The target is holo-[acyl-carrier-protein] synthase from a Verrucomicrobiales bacterium, or possibly one domain of it.

Target sequence: MIVGTGLDIIDVERVRAIHQRWGDRFLSRFLGDAEKAYFCAAADPAPGIAARFAAKEAVSKALGTGIGGRVGWHDIEIANEPSGRPNVTLQAGALEVLQELGGRQVLISLSHSQGQAAAMAVIEG

The site is mostly helical. It combines the target's hydrophobic I10, V15, I18, W22, F26, F30, F53 and W73 with its charged R14, R21, R25, R29 and E57, and a loop spanning I67 to G69. The binder, a 91-residue miniprotein, meets it with helices 3 and 4.

Starting binder: SMKELLKKIIKEVKKLSQEEFEGLLDKIKGEALNNMDGDAALEVFEELEKVIEEAKKNNFSPEVIEKSRKKLNKFFSKVLKREIKKDKKKQ

Predicted complex (target, then binder):
Amino acid sequence: MIVGTGLDIIDVERVRAIHQRWGDRFLSRFLGDAEKAYFCAAADPAPGIAARFAAKEAVSKALGTGIGGRVGWHDIEIANEPSGRPNVTLQAGALEVLQELGGRQVLISLSHSQGQAAAMAVIEG
Amino acid sequence: SMKELLKKIIKEVKKLSQEEFEGLLDKIKGEALNNMDGDAALEVFEELEKVIEEAKKNNFSPEVIEKSRKKLNKFFSKVLKREIKKDKKKQ
Repeated sequence: MIVGTGLDIIDVERVRAIHQRWGDRFLSRFLGDAEKAYFCAAADPAPGIAARFAAKEAVSKALGTGIGGRVGWHDIEIANEPSGRPNVTLQAGALEVLQELGGRQVLISLSHSQGQAAAMAVIEG
Repeated sequence: SMKELLKKIIKEVKKLSQEEFEGLLDKIKGEALNNMDGDAALEVFEELEKVIEEAKKNNFSPEVIEKSRKKLNKFFSKVLKREIKKDKKKQ
């Protein structure tokens, strides 16, 4: 049933500082165009950006690989349903690893509080 | 300093073979990952982007340029994860 889990917690202010310094170059390294567009109208995008960073880390941990080898940042796409519920789509190396694990889908939960963003990932097989 | 070295490399990139260029970038990335704090390593990333752009202007093959950019992106990912996970303000 569950074939993998991952958790990640990060400091929103660290993410804010890097985003302020590097702008789109930072976002483009781990977010696709659709993901970046989600933050276009946000008054303060840093918590949401941090949550997505944490989510991609958590997913990569649930896959058992981490980010950098077989699984890249862009292999993992996070979108929001109209309800606001996040969902995950995997491609390329991340999808291959999911299939090798016998996984059928990845579920995530995101939270942010008091300057920290957290994400949990569960792989259901 | 690494910044002064990188500025010198930018001025002389046209004199490097493509293999020498690749080897030099790998050495610099390794040095930054092993021996520099996060802020210094981020500055190395920025300078390495400039070095790759200069190589492109000096007609290095698209294959070498793309390979170098992929490696630079991997280096950036390692620096970024280290920097974001480093919670020294809270500790």

All structures here are modeled, so every effect on binding is a prediction, not a measurement. Mutations are in the binder, and each variant is built on and compared with the best design so far.

Does E46K+E49D+I84K damage the interface? Yes, binding likely suffers, and the variant is dropped. Binder I84 sat among target I10, V15, I18 and F53, E49 formed salt bridges with target R25 and R29, and E46 grazed target W22 and R25. The variant has no reliable pose. Placing lysine in a hydrophobic pocket is a plausible cause, though the mutations are not separated.

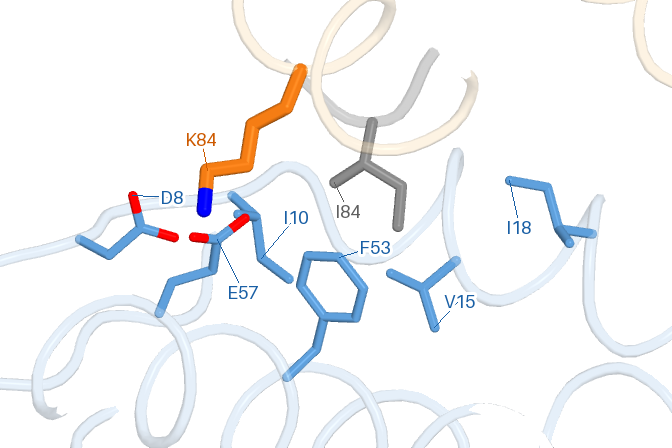
I84K overlaid on the earlier pose near target I10, V15, I18 and F53, with the old side chain gray, the new one orange and target residues blue. Here and below, any dashes link polar atoms that lie close in one sampled model; only those that persist from model to model count as bonds in the text.

What does E43W+S77F+E83D do to complex formation? It is predicted to be about unaffected, so the starting design stays. Binder F77 gives up serine's hydrogen bond to target W73 but packs against target R29, F30, F53 and W73. D83 trades a backbone hydrogen bond with target R14 for a salt bridge, and W43 only brushes the target. Binder F76 loses target W22, so gains and losses may cancel.

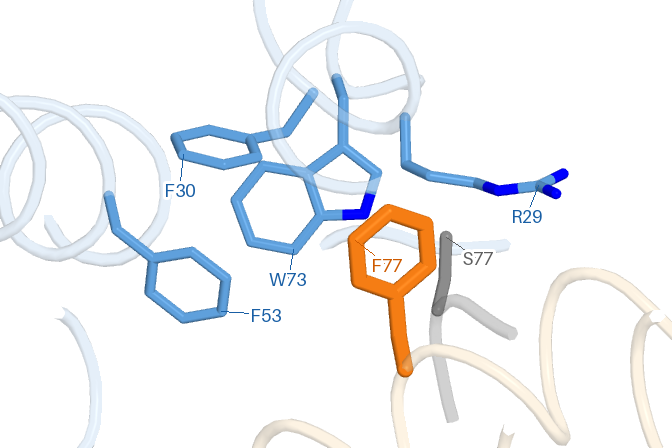
S77F with target R29, F30, F53 and W73.

How should E49Y+N73W+S77Y rank against the best design so far? Below it in predicted binding, so it is set aside. The original residues supplied salt bridges to target R25 and R29 (E49) and hydrogen bonds to target R29 (N73) and W73 (S77). With aromatics at all three positions, no dependable pose emerges, perhaps because their combined bulk is too much.

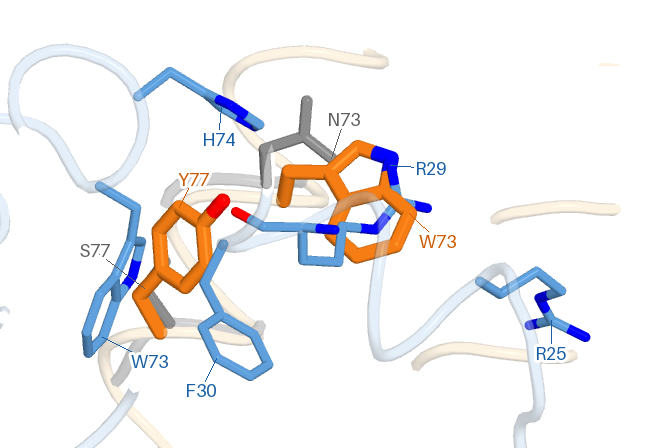
S77Y and N73W overlaid on the earlier pose near target R25, R29, F30 and W73.

If you tried E49R+D87A, what would you anticipate? Essentially no change in predicted binding, and neither mutation is kept. Binder position 49 loses its salt bridges and puts a positive charge beside target R29, while position 87 has no stable contact either way. Tolerating this reversal suggests that the E49 salt bridges contribute little.

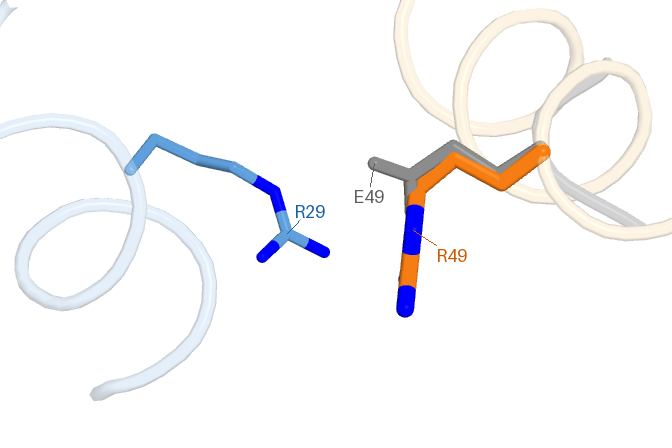
E49R beside target R29, with the old binder overlaid on the new pose.

What happens to binding with L42F+K86Q? It is predicted to increase, and both mutations are carried forward. Binder L42 packed against target W22, and the larger F42 also reaches target R25, as does binder E46. Q86 rests against target R14, which lysine only skimmed. A broader ring and one less positive charge near an arginine could both help.

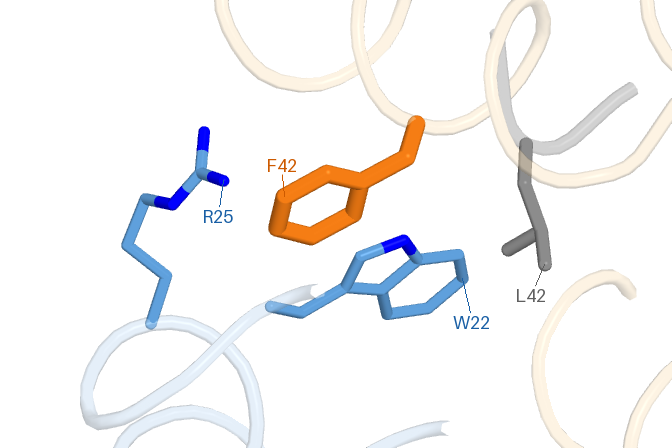
L42F with target W22 and R25.

Does N73T+V79M harm the interface? No, it likely benefits binding, and this becomes the best design so far. Binder N73 had by now no stable contact, whereas T73 packs against target G68. M79 settles onto target W22, which valine hardly reached. Binder F76 shifts from target W22 to W73, E46 trades packing on target R25 for a salt bridge with R29, and Q86 swaps packing on target R14 for a backbone hydrogen bond. The gain may be spread across these adjustments.

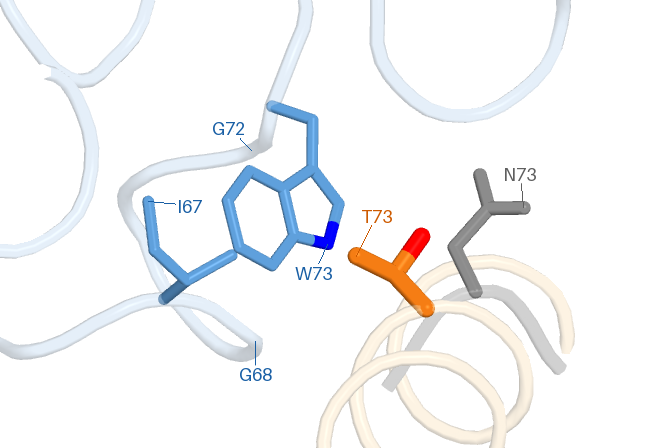
N73T with target I67, G68 and W73.

How does M79Y+L80V affect complex formation? It is predicted to be strongly disfavored, and the variant is discarded. Binder M79 lay against target W22, and L80 against target I18, F26 and F53. These neighbors change together, one becoming bulkier and the other smaller, and no credible pose remains to show which matters.

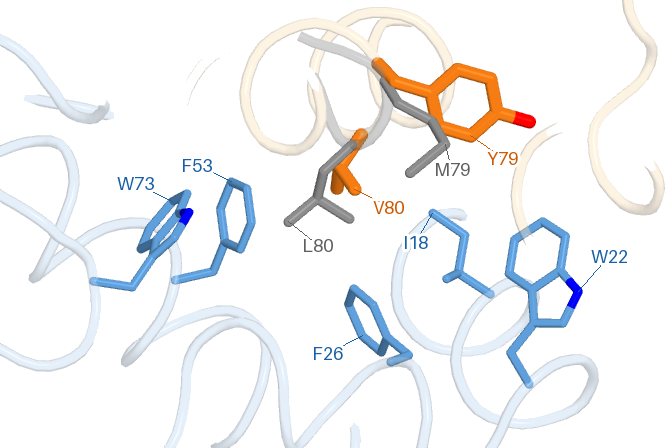
L80V and M79Y with target I18, W22, F26 and F53.

Where should S77N+I84T rank? Far below the best design so far in predicted binding, so it is dropped. Binder S77 hydrogen-bonded to target W73, and I84 filled the pocket of target I10, V15, I18 and F53. No trustworthy pose is found. Threonine is smaller and more polar than isoleucine and probably suits that pocket poorly, though N77 may share responsibility.

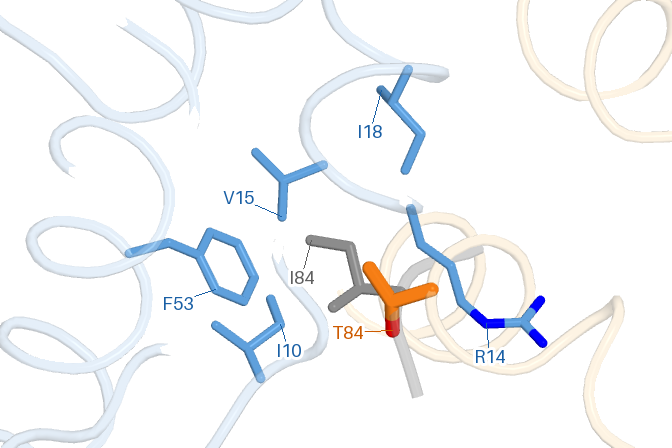
I84T with target I10, V15, I18 and F53.

What would you expect from L80V alone? A predicted improvement, and it is kept. Binder V80 loses target I18 but holds F26 and F53, while binder F76 gains target F26 and F30. Binder I84 loses target F53, and K85 leaves both its salt bridge with target D8 and the like-charged target K61. The smaller side chain may let the helix seat differently. This also points to M79Y, alone or with valine, as the earlier pair's problem.

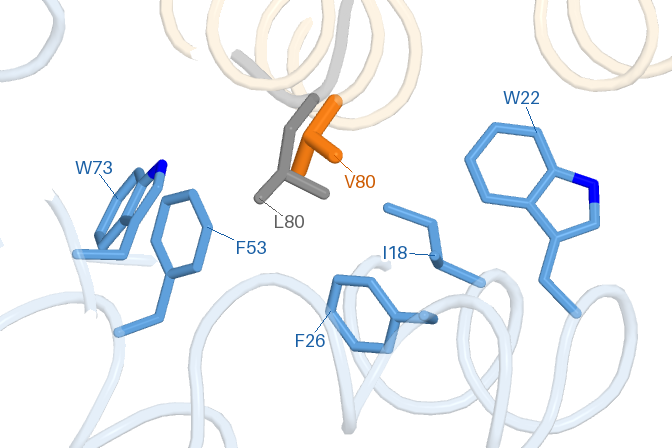
L80V with target I18, F26 and F53.

Suppose E46D+E49H goes in: what happens to binding? It is predicted to decrease, so neither is kept. Binder D46 retains glutamate's salt bridges with target R25 and R29. H49 replaces a salt bridge to target R29 with a hydrogen bond and packing, and binder E43 gains a bridge to target R25. These contacts do not readily explain the decline.

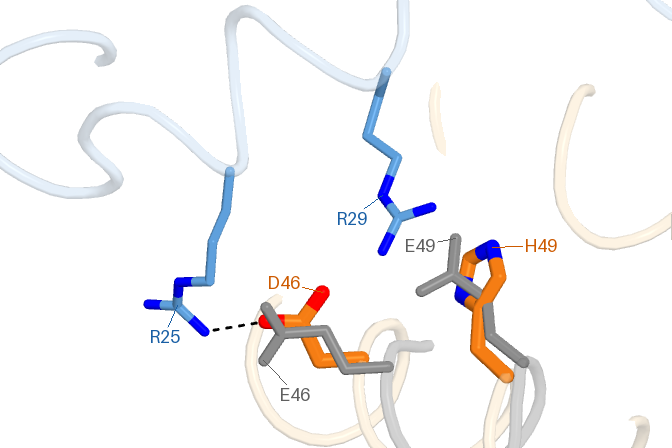
E46D and E49H with target R25 and R29.

Does F42L+V80L weaken the interface? Yes, binding likely suffers, so F42 and V80 stay. The restored leucines touch the same target residues, W22 and R25 from position 42 and F26 and F53 from position 80. However, binder F76 loses target F30, K70 loses target G69, and the earlier I84 and K85 contacts return. This largely undoes the shift seen with L80V, though F42L may also contribute.

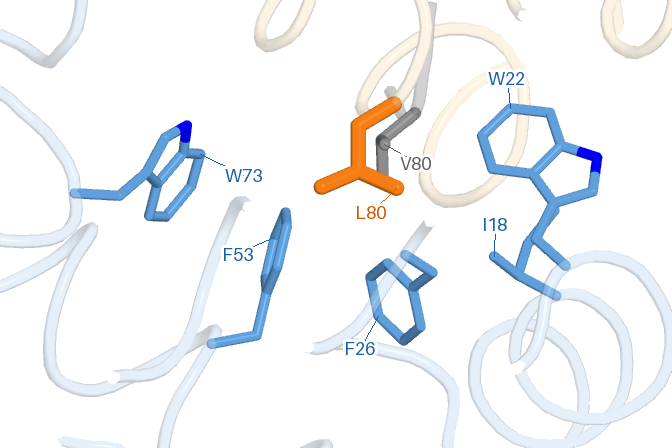
V80L with target F26 and F53.

What is the effect of F45Y+E49R+S77T on complex formation? It is predicted to be favored, and all three are carried forward. Binder T77 keeps serine's hydrogen bond to target W73 and adds packing, plausibly through its methyl group. Y45 lies against target R29 as phenylalanine did, and R49 trades a salt bridge for packing there despite their like charges. At target R25, binder E43 gains a salt bridge while E46 switches to packing. No single mutation can be credited.

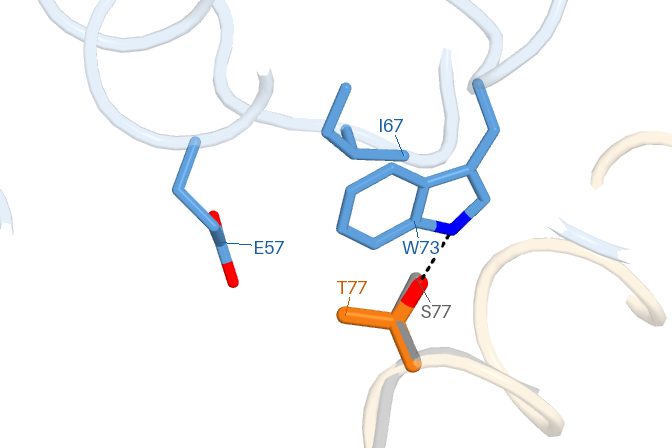
S77T with target E57, I67 and W73.

How should E43M+Q86M rank? Below the best design so far in predicted binding, so it is left behind. Binder M43 loses the salt bridge with target R25 and finds no stable partner. M86 only grazes target R14, where Q86 made a backbone hydrogen bond. Binder I84 regains target F53, but that apparently cannot offset the lost polar contacts.

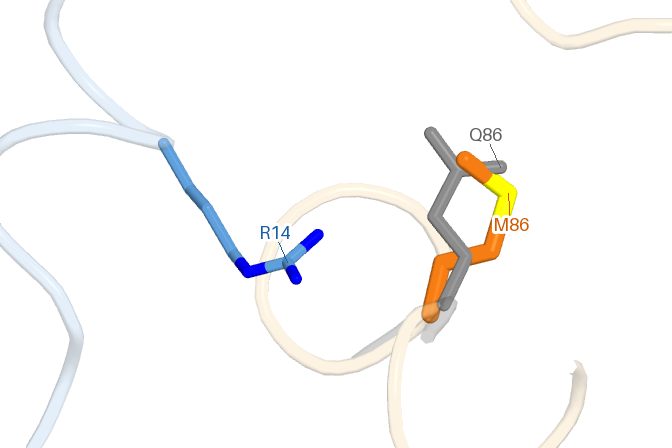
Q86M with target R14.

If you tried T73L+F76W, what would you anticipate? A large predicted decline, and the variant is rejected. Binder position 73 moves from target G68 to target W73. W76 keeps phenylalanine's partners, target F26, R29, F30 and W73, and adds F53. Binder K81 and I84 also gain packing, but E46 loses its bridge to target R29 and I84 loses target R14. The larger side chains may disturb the fit despite the added contacts.

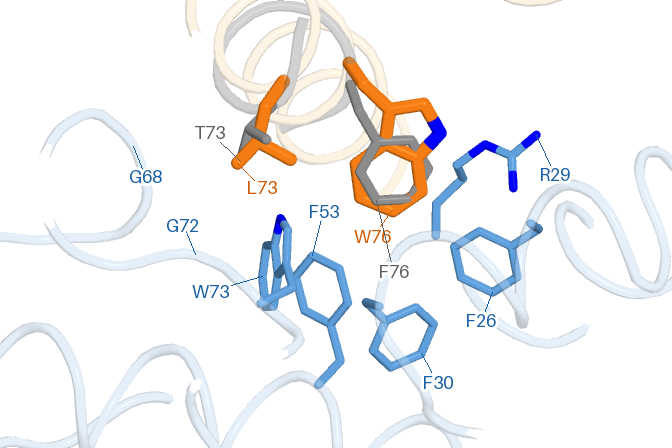
F76W and T73L with target F26, R29, F30, F53, G68 and W73.

What happens to binding with E46D+R49W? It is predicted to decrease, and neither is adopted. Binder D46 bridges to both target R25 and R29, where E46 packed against the first and bridged to the second. W49 still lies against target R29, without the like charge. The charges look more favorable, so the contacts leave this result unexplained.

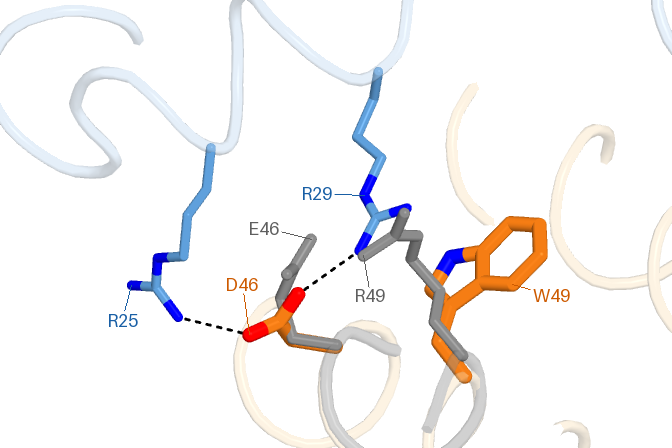
E46D and R49W with target R25 and R29.

Does D39L+R49Y+D87L damage the interface? Yes, binding likely suffers greatly, so the variant is dropped. Binder D39 had a salt bridge with target R21 and a hydrogen bond to W22, and D87 now bridged to target R14. The leucines offer only packing, against target W22 and R14, while Y49 stays against target R29. At target R25, binder E46 replaces E43 as the salt-bridge partner and binder K50 brings a like charge close. Removing two acids facing arginines is a plausible cause.

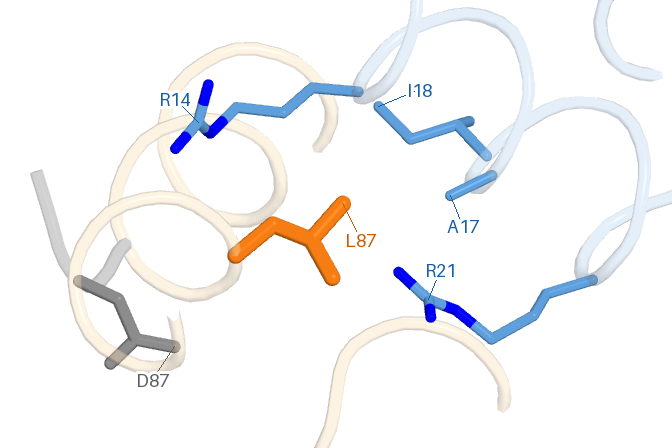
D87L near target R14, I18 and R21, with the old binder overlaid on the new pose.

The best design overall carries L42F+F45Y+E49R+N73T+S77T+V79M+L80V+K86Q and is predicted to bind far better than the start, with a confidently modeled interface.

Final binder: SMKELLKKIIKEVKKLSQEEFEGLLDKIKGEALNNMDGDAAFEVYEELRKVIEEAKKNNFSPEVIEKSRKKLTKFFTKMVKREIKQDKKKQ

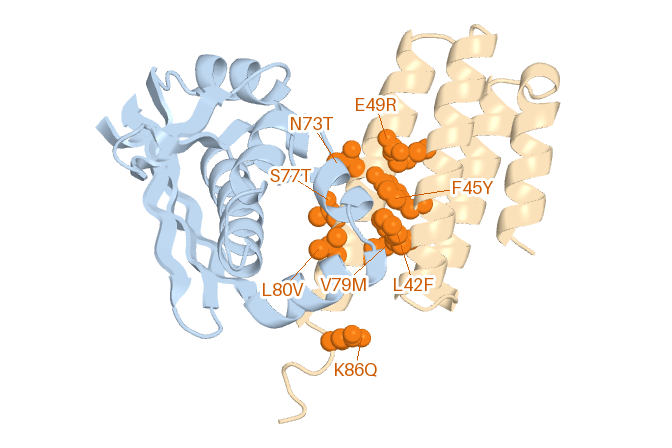
The final complex, with the target pale blue, the binder pale orange and side chains that differ from the start as orange spheres.

The predictions favor a hydrophobic center on binder helix 4 with carefully sized side chains: F76 against target F26, R29, F30 and W73, the compact V80 against target F26 and F53, and I84 against target I10, V15 and I18. Threonines suit binder positions 73 and 77, facing target G68 and W73. On helix 3, the favored aromatics are F42 against target W22 and R25, and Y45 against target R29.

Around this center, the predictions favor acidic and polar partners for the target's arginines: binder D39 and E83 for R21, E43 for R25, E46 for R29, and Q86 and D87 for R14. Binder K81 pairs with target E57, and position 49 tolerates arginine.

Changes to avoid, though seen only in combinations, are polar residues at binder position 84, tyrosine at 79, extra bulk at 73 and 76, aspartate or lysine at 46, aromatics at 49, and hydrophobic replacements for the arginines' polar partners. Added contacts alone do not ensure better predicted binding.